# A minibinder on the helical face of a DUF5071 protein

The binder covered a surface of helices and short loops, where aromatic and aliphatic side chains lay among several acidic ones. That surface belonged to the target, a DUF5071 domain-containing protein from the Bacteroidota/Chlorobiota group. Every structure and binding outcome described here was computed rather than measured.

Target sequence: MVGDRKIDLEALLPKDKHDLETAESLKNYSYSEIKNIIPELLEWVQDMNWPVSVPIADYLISIFEHLSSYFIEILKGEDQIWKFYCLHIIKDSRKPLGPVLFSEIERIAKNPTFGEKENDLHHIAMEIVNEGYEEET

Starting binder, 85 residues: MKVKVIWKSENSASVIVEHEGKTIKGEAIFNKIETLKRYQIQPSPEIENLEADLKKLYFLISKAVNKLVEEGKGKIPGASHVEEL

Computed backbone of the complex, before any changes:
Amino acid sequence: MVGDRKIDLEALLPKDKHDLETAESLKNYSYSEIKNIIPELLEWVQDMNWPVSVPIADYLISIFEHLSSYFIEILKGEDQIWKFYCLHIIKDSRKPLGPVLFSEIERIAKNPTFGEKENDLHHIAMEIVNEGYEEET
Amino acid sequence: MKVKVIWKSENSASVIVEHEGKTIKGEAIFNKIETLKRYQIQPSPEIENLEADLKKLYFLISKAVNKLVEEGKGKIPGASHVEEL
Repeated sequence: MVGDRKIDLEALLPKDKHDLETAESLKNYSYSEIKNIIPELLEWVQDMNWPVSVPIADYLISIFEHLSSYFIEILKGEDQIWKFYCLHIIKDSRKPLGPVLFSEIERIAKNPTFGEKENDLHHIAMEIVNEGYEEET
Repeated sequence: MKVKVIWKSENSASVIVEHEGKTIKGEAIFNKIETLKRYQIQPSPEIENLEADLKKLYFLISKAVNKLVEEGKGKIPGASHVEEL
């Protein structure tokens, strides 16, 4: 393990939407090593048409348990397409959501705003609500 | 903004975009992202160079492709779907 290594965090951010090599290298790093660039990585998944967004989303899924507060803030925002992609990441993680994140997703599923409904966020949100934690409910 | 996707081949479609009174015709290649159940769109230059919100445009094209697949019309040449915002 190389927990004490010096890491140039700027070098771990893709240089453009086609810098797949940098984006795919993220899997070699733990959350604690790169937590200060998580906001920048989340910006790269705002448009999943960008090639780098795929390996970044896969990485974010692998560290999902650390991301609840970030997703809550995004889901309360106004970028409906970014929210759509984040909901897919949340669904594909298949991990516990926690009560606050679940509540925000449930709000989108059952009482979407006009923008959320116009961009079909309520559909994926309802899938998460119905499938997320089948164990207890 | 309004887009019509008309399936052509295994992973390609004709795309018609109506935006701000203009109609632009082009093509797109698309690829499924298996982990996220969505599509990346590689549009022809006519579409890519359009003066519009490209994030929204590509999202609508991807939505139309996904709707065709969900309706069992994927890979059927000539099958079409319209998305509008």

The binder met the target mainly through a loop, its fourth strand and its second helix. Each candidate was made from the running best, initially the starting design, and compared with it.

## The second helix and the fourth strand

The first candidate combined I41H and F59S, and its predicted binding outlook was strongly negative. Binder I41 had made a backbone hydrogen bond to target N49, while F59, on the helix, had rested against target I81, F84 and Y85. The variant could not be placed reliably. Serine probably left that hydrophobic patch uncovered, although either mutation could have contributed.

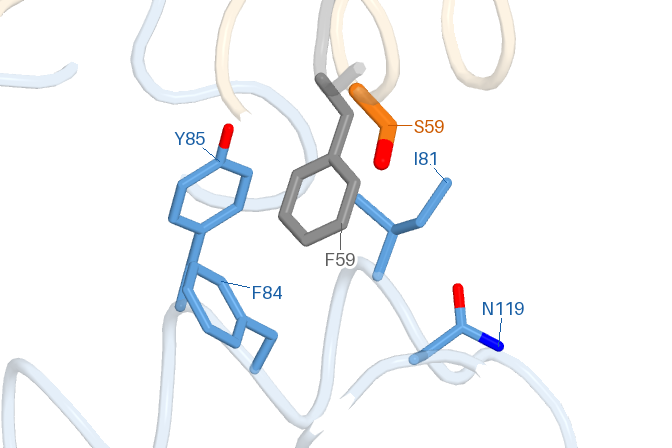
F59S beside target I81, F84 and Y85, with the old side chain gray, the new one orange and target residues blue. These views use one predicted model apiece and draw its polar contacts as dashes; the text goes by what most predictions agree on, which may be fewer bonds.

Computed scoring of K55V placed it far below the running best. On the helix, the lysine had formed a salt bridge with target D79, hydrogen-bonded to Q46 and leaned on D47 and I81. No dependable complex emerged with valine, which presumably lacked both the reach and the charge for this acidic spot.

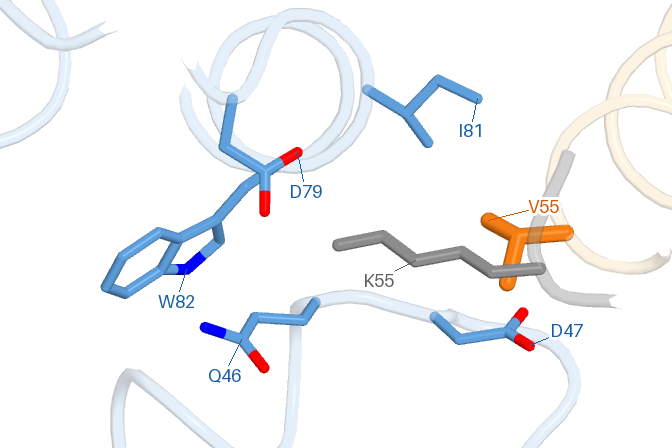
K55V near target Q46, D47, D79 and I81.

With F59M and K63L together, modelled binding was much weaker than in the running best. The helix gave up both its ring against target I81, F84 and Y85 and its salt bridge to target D120. The binder's position became uncertain, and the two losses could not be weighed separately.

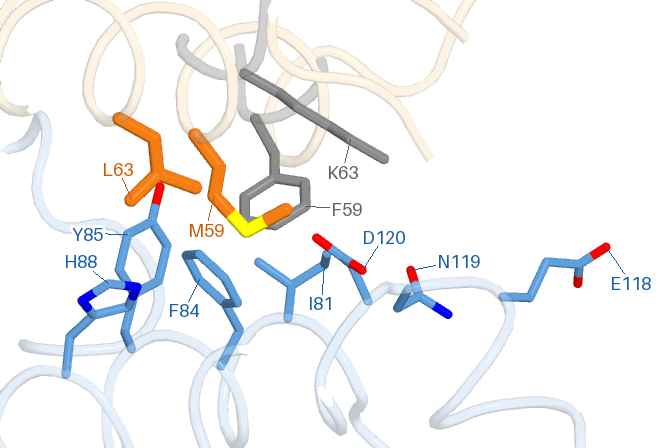
F59M and K63L with target I81, F84, Y85 and D120.

The predicted affinity of the K37R and K56E candidate came out behind. On the strand, arginine replaced a close approach to the like-charged target K91 with a salt bridge to target E127. On the helix, E56 touched target I81 as lysine had. These contacts did not explain the decline, though a new negative charge may have suited the acidic surroundings poorly.

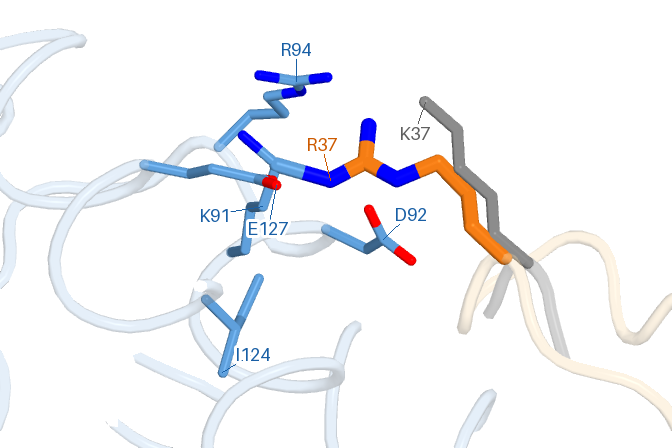
K37R near target K91, D92 and E127.

## The loop, its neighbours and the C-terminus

For T35M, the computed binding outlook was positive. The loop threonine had hydrogen-bonded to target D58. Methionine instead lay against target A57, I89 and D92, and its backbone bonded to H88. Elsewhere, binder Q40 gained contact with target N49, and binder K55 lost its hydrogen bond to target Q46. The longer nonpolar side chain probably buried enough surface to outweigh the lost bonds, and T35M was carried forward.

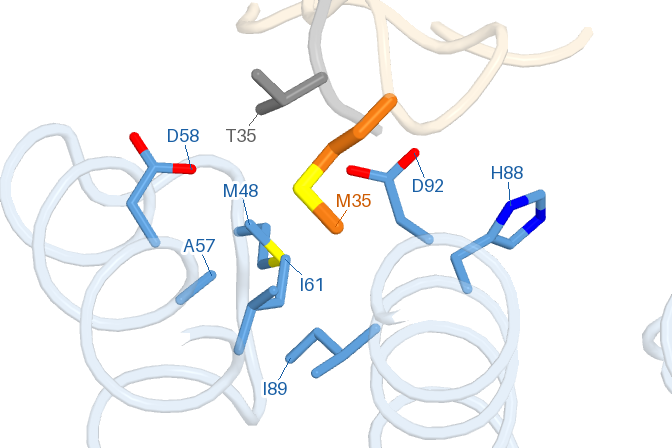
T35M among target A57, D58, H88, I89 and D92.

Modelling placed I41T with F59W far below the new running best. No trustworthy arrangement showed what became of the backbone bond to target N49 or the packing against target I81, F84 and Y85. Tryptophan may have been too bulky, or threonine may have supported the strand less well than isoleucine.

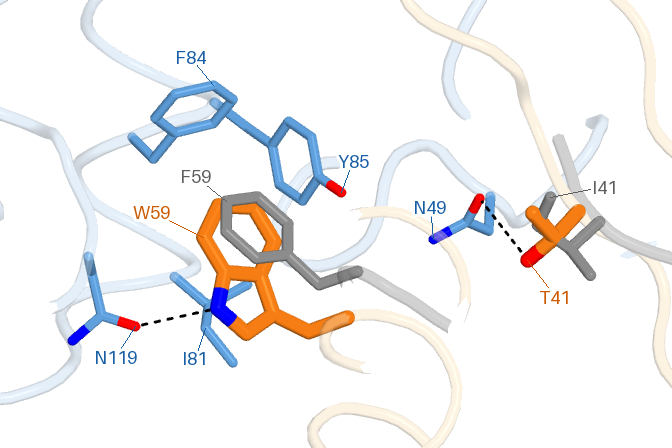
F59W and I41T with target N49, I81, F84 and Y85.

In the Q40Y and I41N variant, binding was predicted to be much weaker. Binder Q40 had hydrogen-bonded to the backbone of target M48 and W50 and touched N49, the partner of binder I41's backbone. Changing both neighbours plausibly unsettled the strand's fit to this target loop, but the complex was too uncertain to show how.

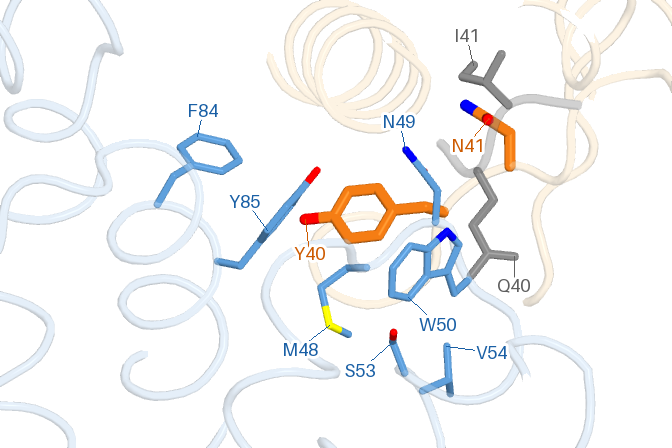
Q40Y and I41N beside target M48, N49 and W50.

The expected affinity of K37R with L85Q came out ahead. Binder K37 had by then only grazed target E127, whereas arginine formed a salt bridge with it, despite lying near target K91. At the C-terminus, Q85 kept leucine's contact with target E118 and added hydrogen bonds to that residue's backbone and to N119. Binder Q40 lost its bond to target W50. Either mutation could have supplied the gain, and both were kept.

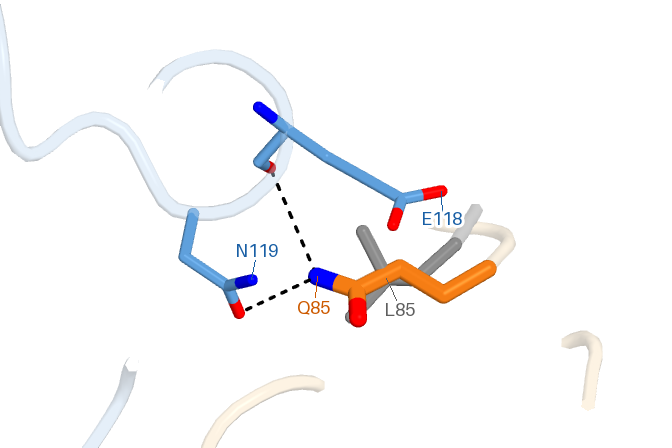
L85Q beside target E118 and N119.

## Around the target's asparagine loop and aromatic patch

I41H alone had a strongly negative predicted outlook. Histidine preserved the backbone bond to target N49 and added packing and another hydrogen bond there. However, binder R37 lost its salt bridge to target E127, and binder M35 shifted from target I89 toward D58. The extra local contacts may have come at the price of a poorer overall fit.

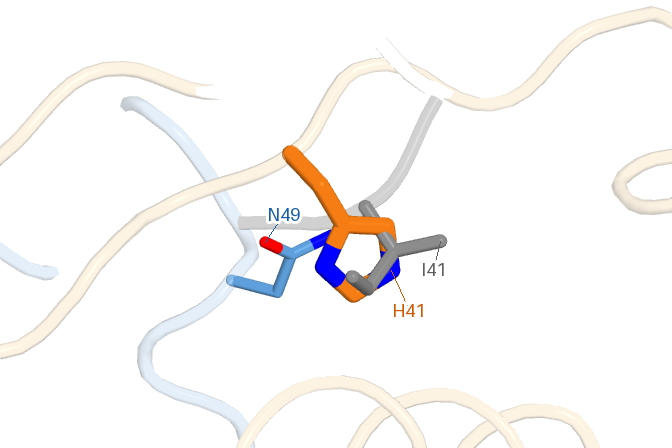
I41H next to target N49.

The prediction for F59A put it far below the running best. Alanine left only a methyl group where the ring had covered target I81, F84 and Y85, and no convincing binding mode was found. As a lone mutation, it suggested that this packing was central to the interface.

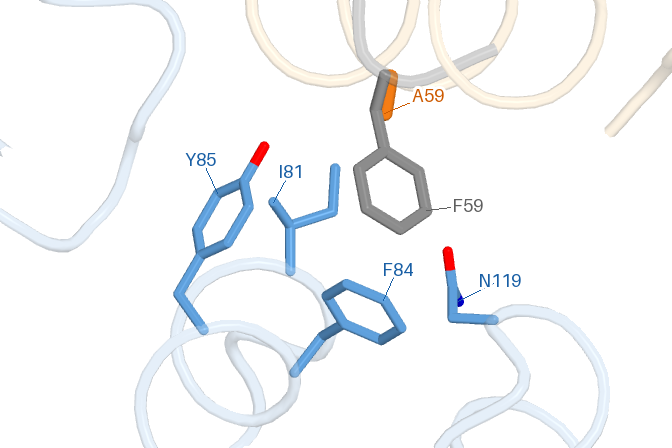
F59A laid onto the earlier design's pose, with target I81, F84 and Y85.

With R38L and K55D, computed binding was far weaker. In the running best, binder R38 touched target F84 and paired with D120, whereas leucine lay against target Y85 and H88. Aspartate at binder position 55 lost the salt bridge to target D79 and sat close to the like-charged D47. That reversal seemed the likelier cause, given K55V, but it was not isolated.

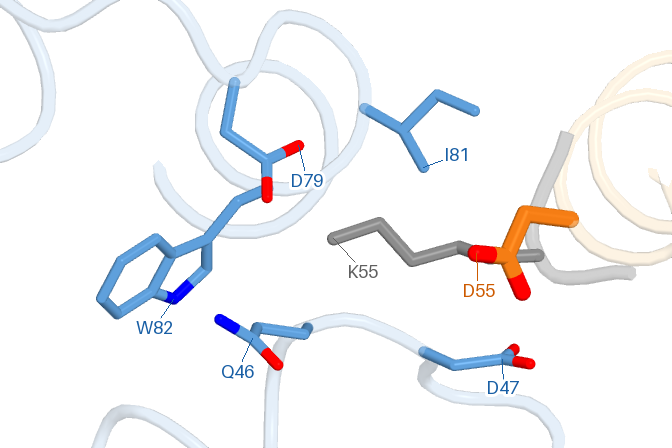
K55D near target D47, D79 and I81.

The modelled affinity of L36M with F59T fell far behind. Binder L36 had nestled against target M48, Y85 and H88, and methionine's fit could not be judged because the variant had no reliable placement. Removing the F59 ring from target I81, F84 and Y85 may have been enough, as with alanine.

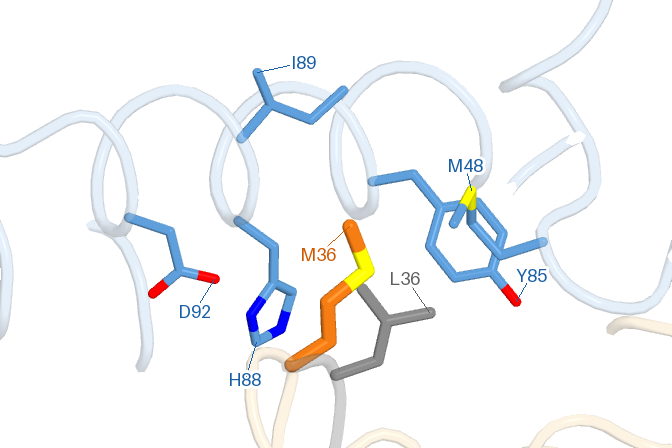
L36M among target M48, Y85 and H88.

For L36V with R38M, the predicted outlook was favorable. The smaller valine retained leucine's partners, target M48, Y85 and H88. Methionine gave up arginine's salt bridge to target D120 but lay across both F84 and Y85. Nearby, binder M35 exchanged target I89 for I61, and binder I33 and R37 gained contact with target M48 and H88, respectively. The segment apparently settled more snugly, and the pair was carried forward with the credit undivided.

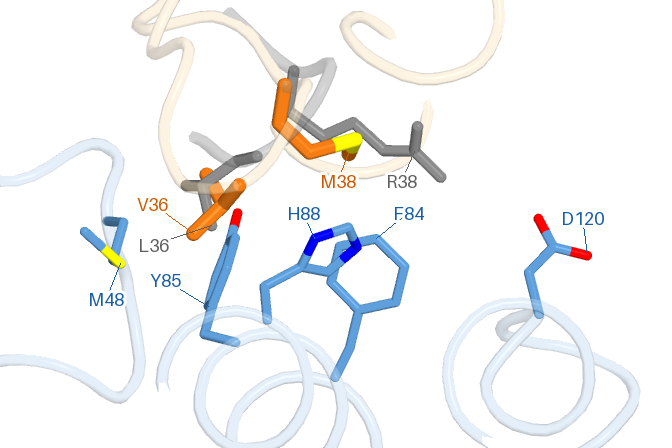
L36V and R38M with target M48, F84, Y85, H88 and D120.

## The polar edges

Computed scoring put R37K with K63R below the running best. Binder R37 had touched target H88 and paired with E127, but lysine held no lasting contact. R63 kept the salt bridge to target D120 and the hydrogen bond to the E118 backbone, and added packing against D120. The loss therefore probably arose at position 37, where arginine's reach seemed to matter beyond its charge.

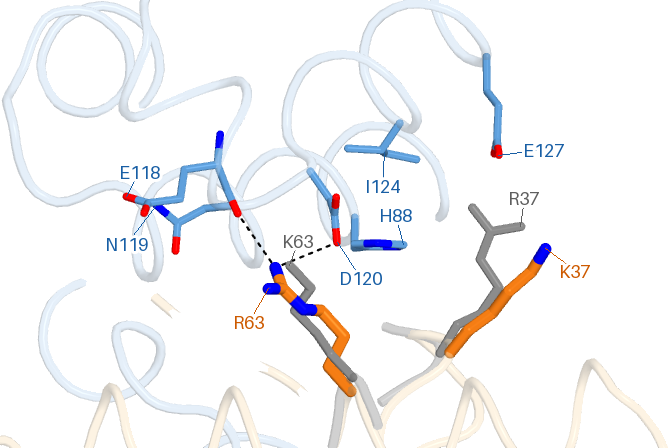
K63R and R37K with target H88, E118, D120 and E127.

In the Q40L and Q85V variant, binding was expected to be weaker. Leucine still touched target N49 but lost the hydrogen bond to the M48 backbone. Valine only brushed target E118 and lost the bond to N119. Neither nonpolar side chain could replace glutamine's amide, which plausibly accounted for their combined cost.

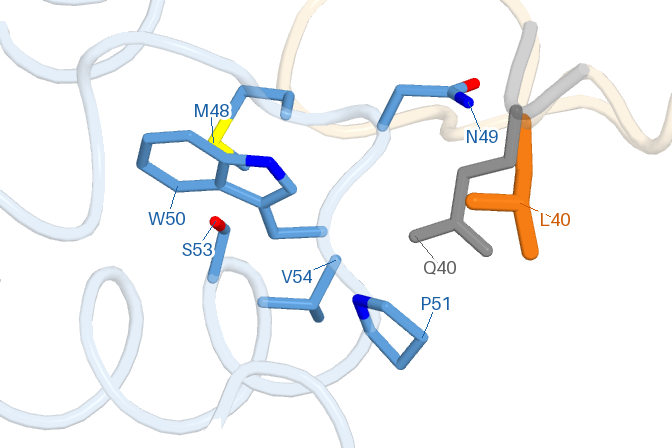
Q40L beside target M48, N49 and W50.

## The hydrophobic centre and its rim

The predicted affinity of F59M alone came out far behind. Methionine still reached target I81, F84 and Y85, but contact with N119 disappeared, as did binder K63's hydrogen bond to the target E118 backbone. These modest changes only partly explained so large a drop. A flat, rigid ring probably fitted the aromatic patch better than a flexible chain.

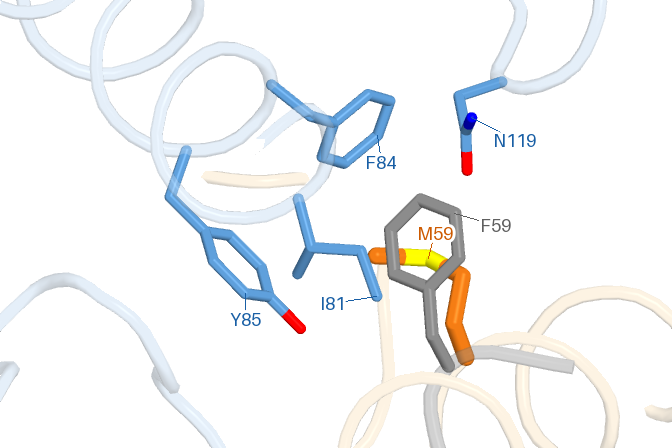
F59M against target I81, F84, Y85 and N119.

M35T with V36Y had a sharply negative computed outlook. Threonine surrendered methionine's packing on target A57 and I61 and scarcely reached D92. Tyrosine took over those partners and hydrogen-bonded to target D58, but abandoned valine's contacts with Y85 and H88. Binder R37 and M38 also lost target H88 and F84, respectively. The new contacts apparently could not repay this retreat from the aromatic residues.

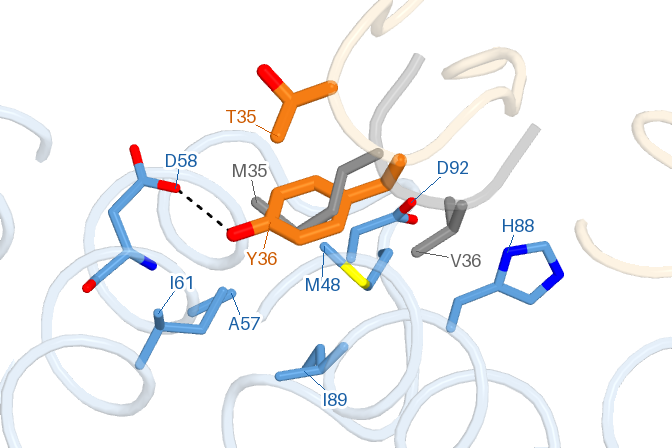
V36Y and M35T among target M48, A57, D58, I61 and D92.

Modelling ranked M35D with K63I far below the running best, without a credible bound arrangement. Aspartate introduced a negative charge where methionine had touched target A57, I61 and the acidic D92. Isoleucine could reproduce neither lysine's salt bridge to target D120 nor its bond to the E118 backbone. Both mutations plausibly worsened the charge match.

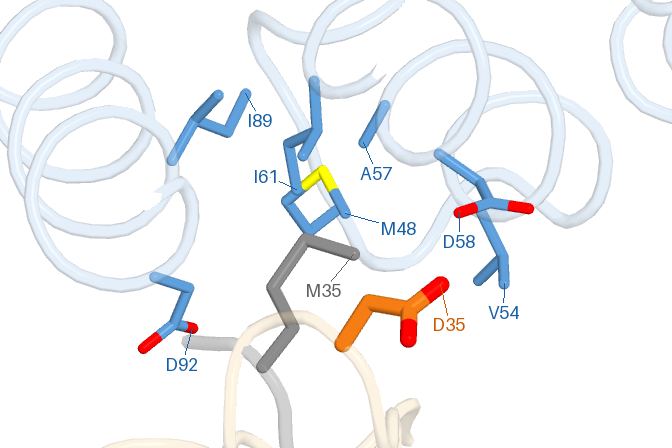
M35D near target A57, I61 and D92.

## The interface as a whole

The overall best design carried T35M, L36V, K37R, R38M and L85Q. It was predicted to bind far better than the start, and its interface was modelled with confidence.

Final binder sequence: MKVKVIWKSENSASVIVEHEGKTIKGEAIFNKIEMVRMYQIQPSPEIENLEADLKKLYFLISKAVNKLVEEGKGKIPGASHVEEQ

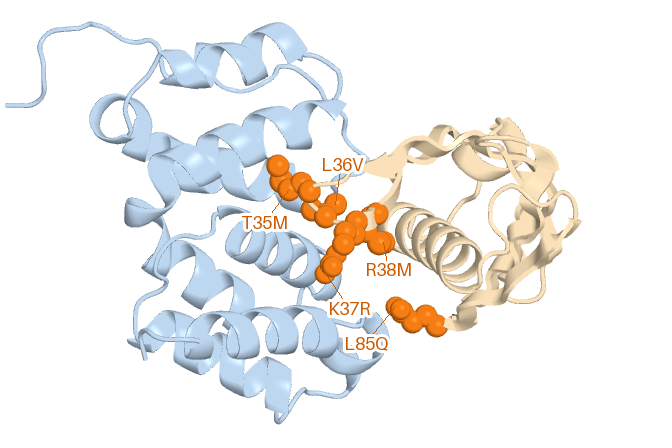
The final complex, with the target pale blue, the binder pale orange and side chains that differ from the start as orange spheres.

The predictions favored a closely fitted hydrophobic centre. Binder position 59 wanted phenylalanine against target I81, F84 and Y85, and every candidate that replaced it fared much worse. Methionine at 35 covered target A57 and I61, while compact V36 and flexible M38, favored as a pair, covered target M48, F84, Y85 and H88.

Around that centre, they favored positive side chains facing acids: binder K55 at target D79, and, on evidence from paired mutations only, binder R37 at target E127 and binder K63 at target D120. Glutamines at 40 and 85 supplied hydrogen bonds, and isoleucine remained preferred at 41, where the backbone met target N49. The changes to avoid were replacing F59 or I41, stripping the rim of its charges and amides, and, judging from paired mutations, putting acids near the target's own or a bulky ring at position 36.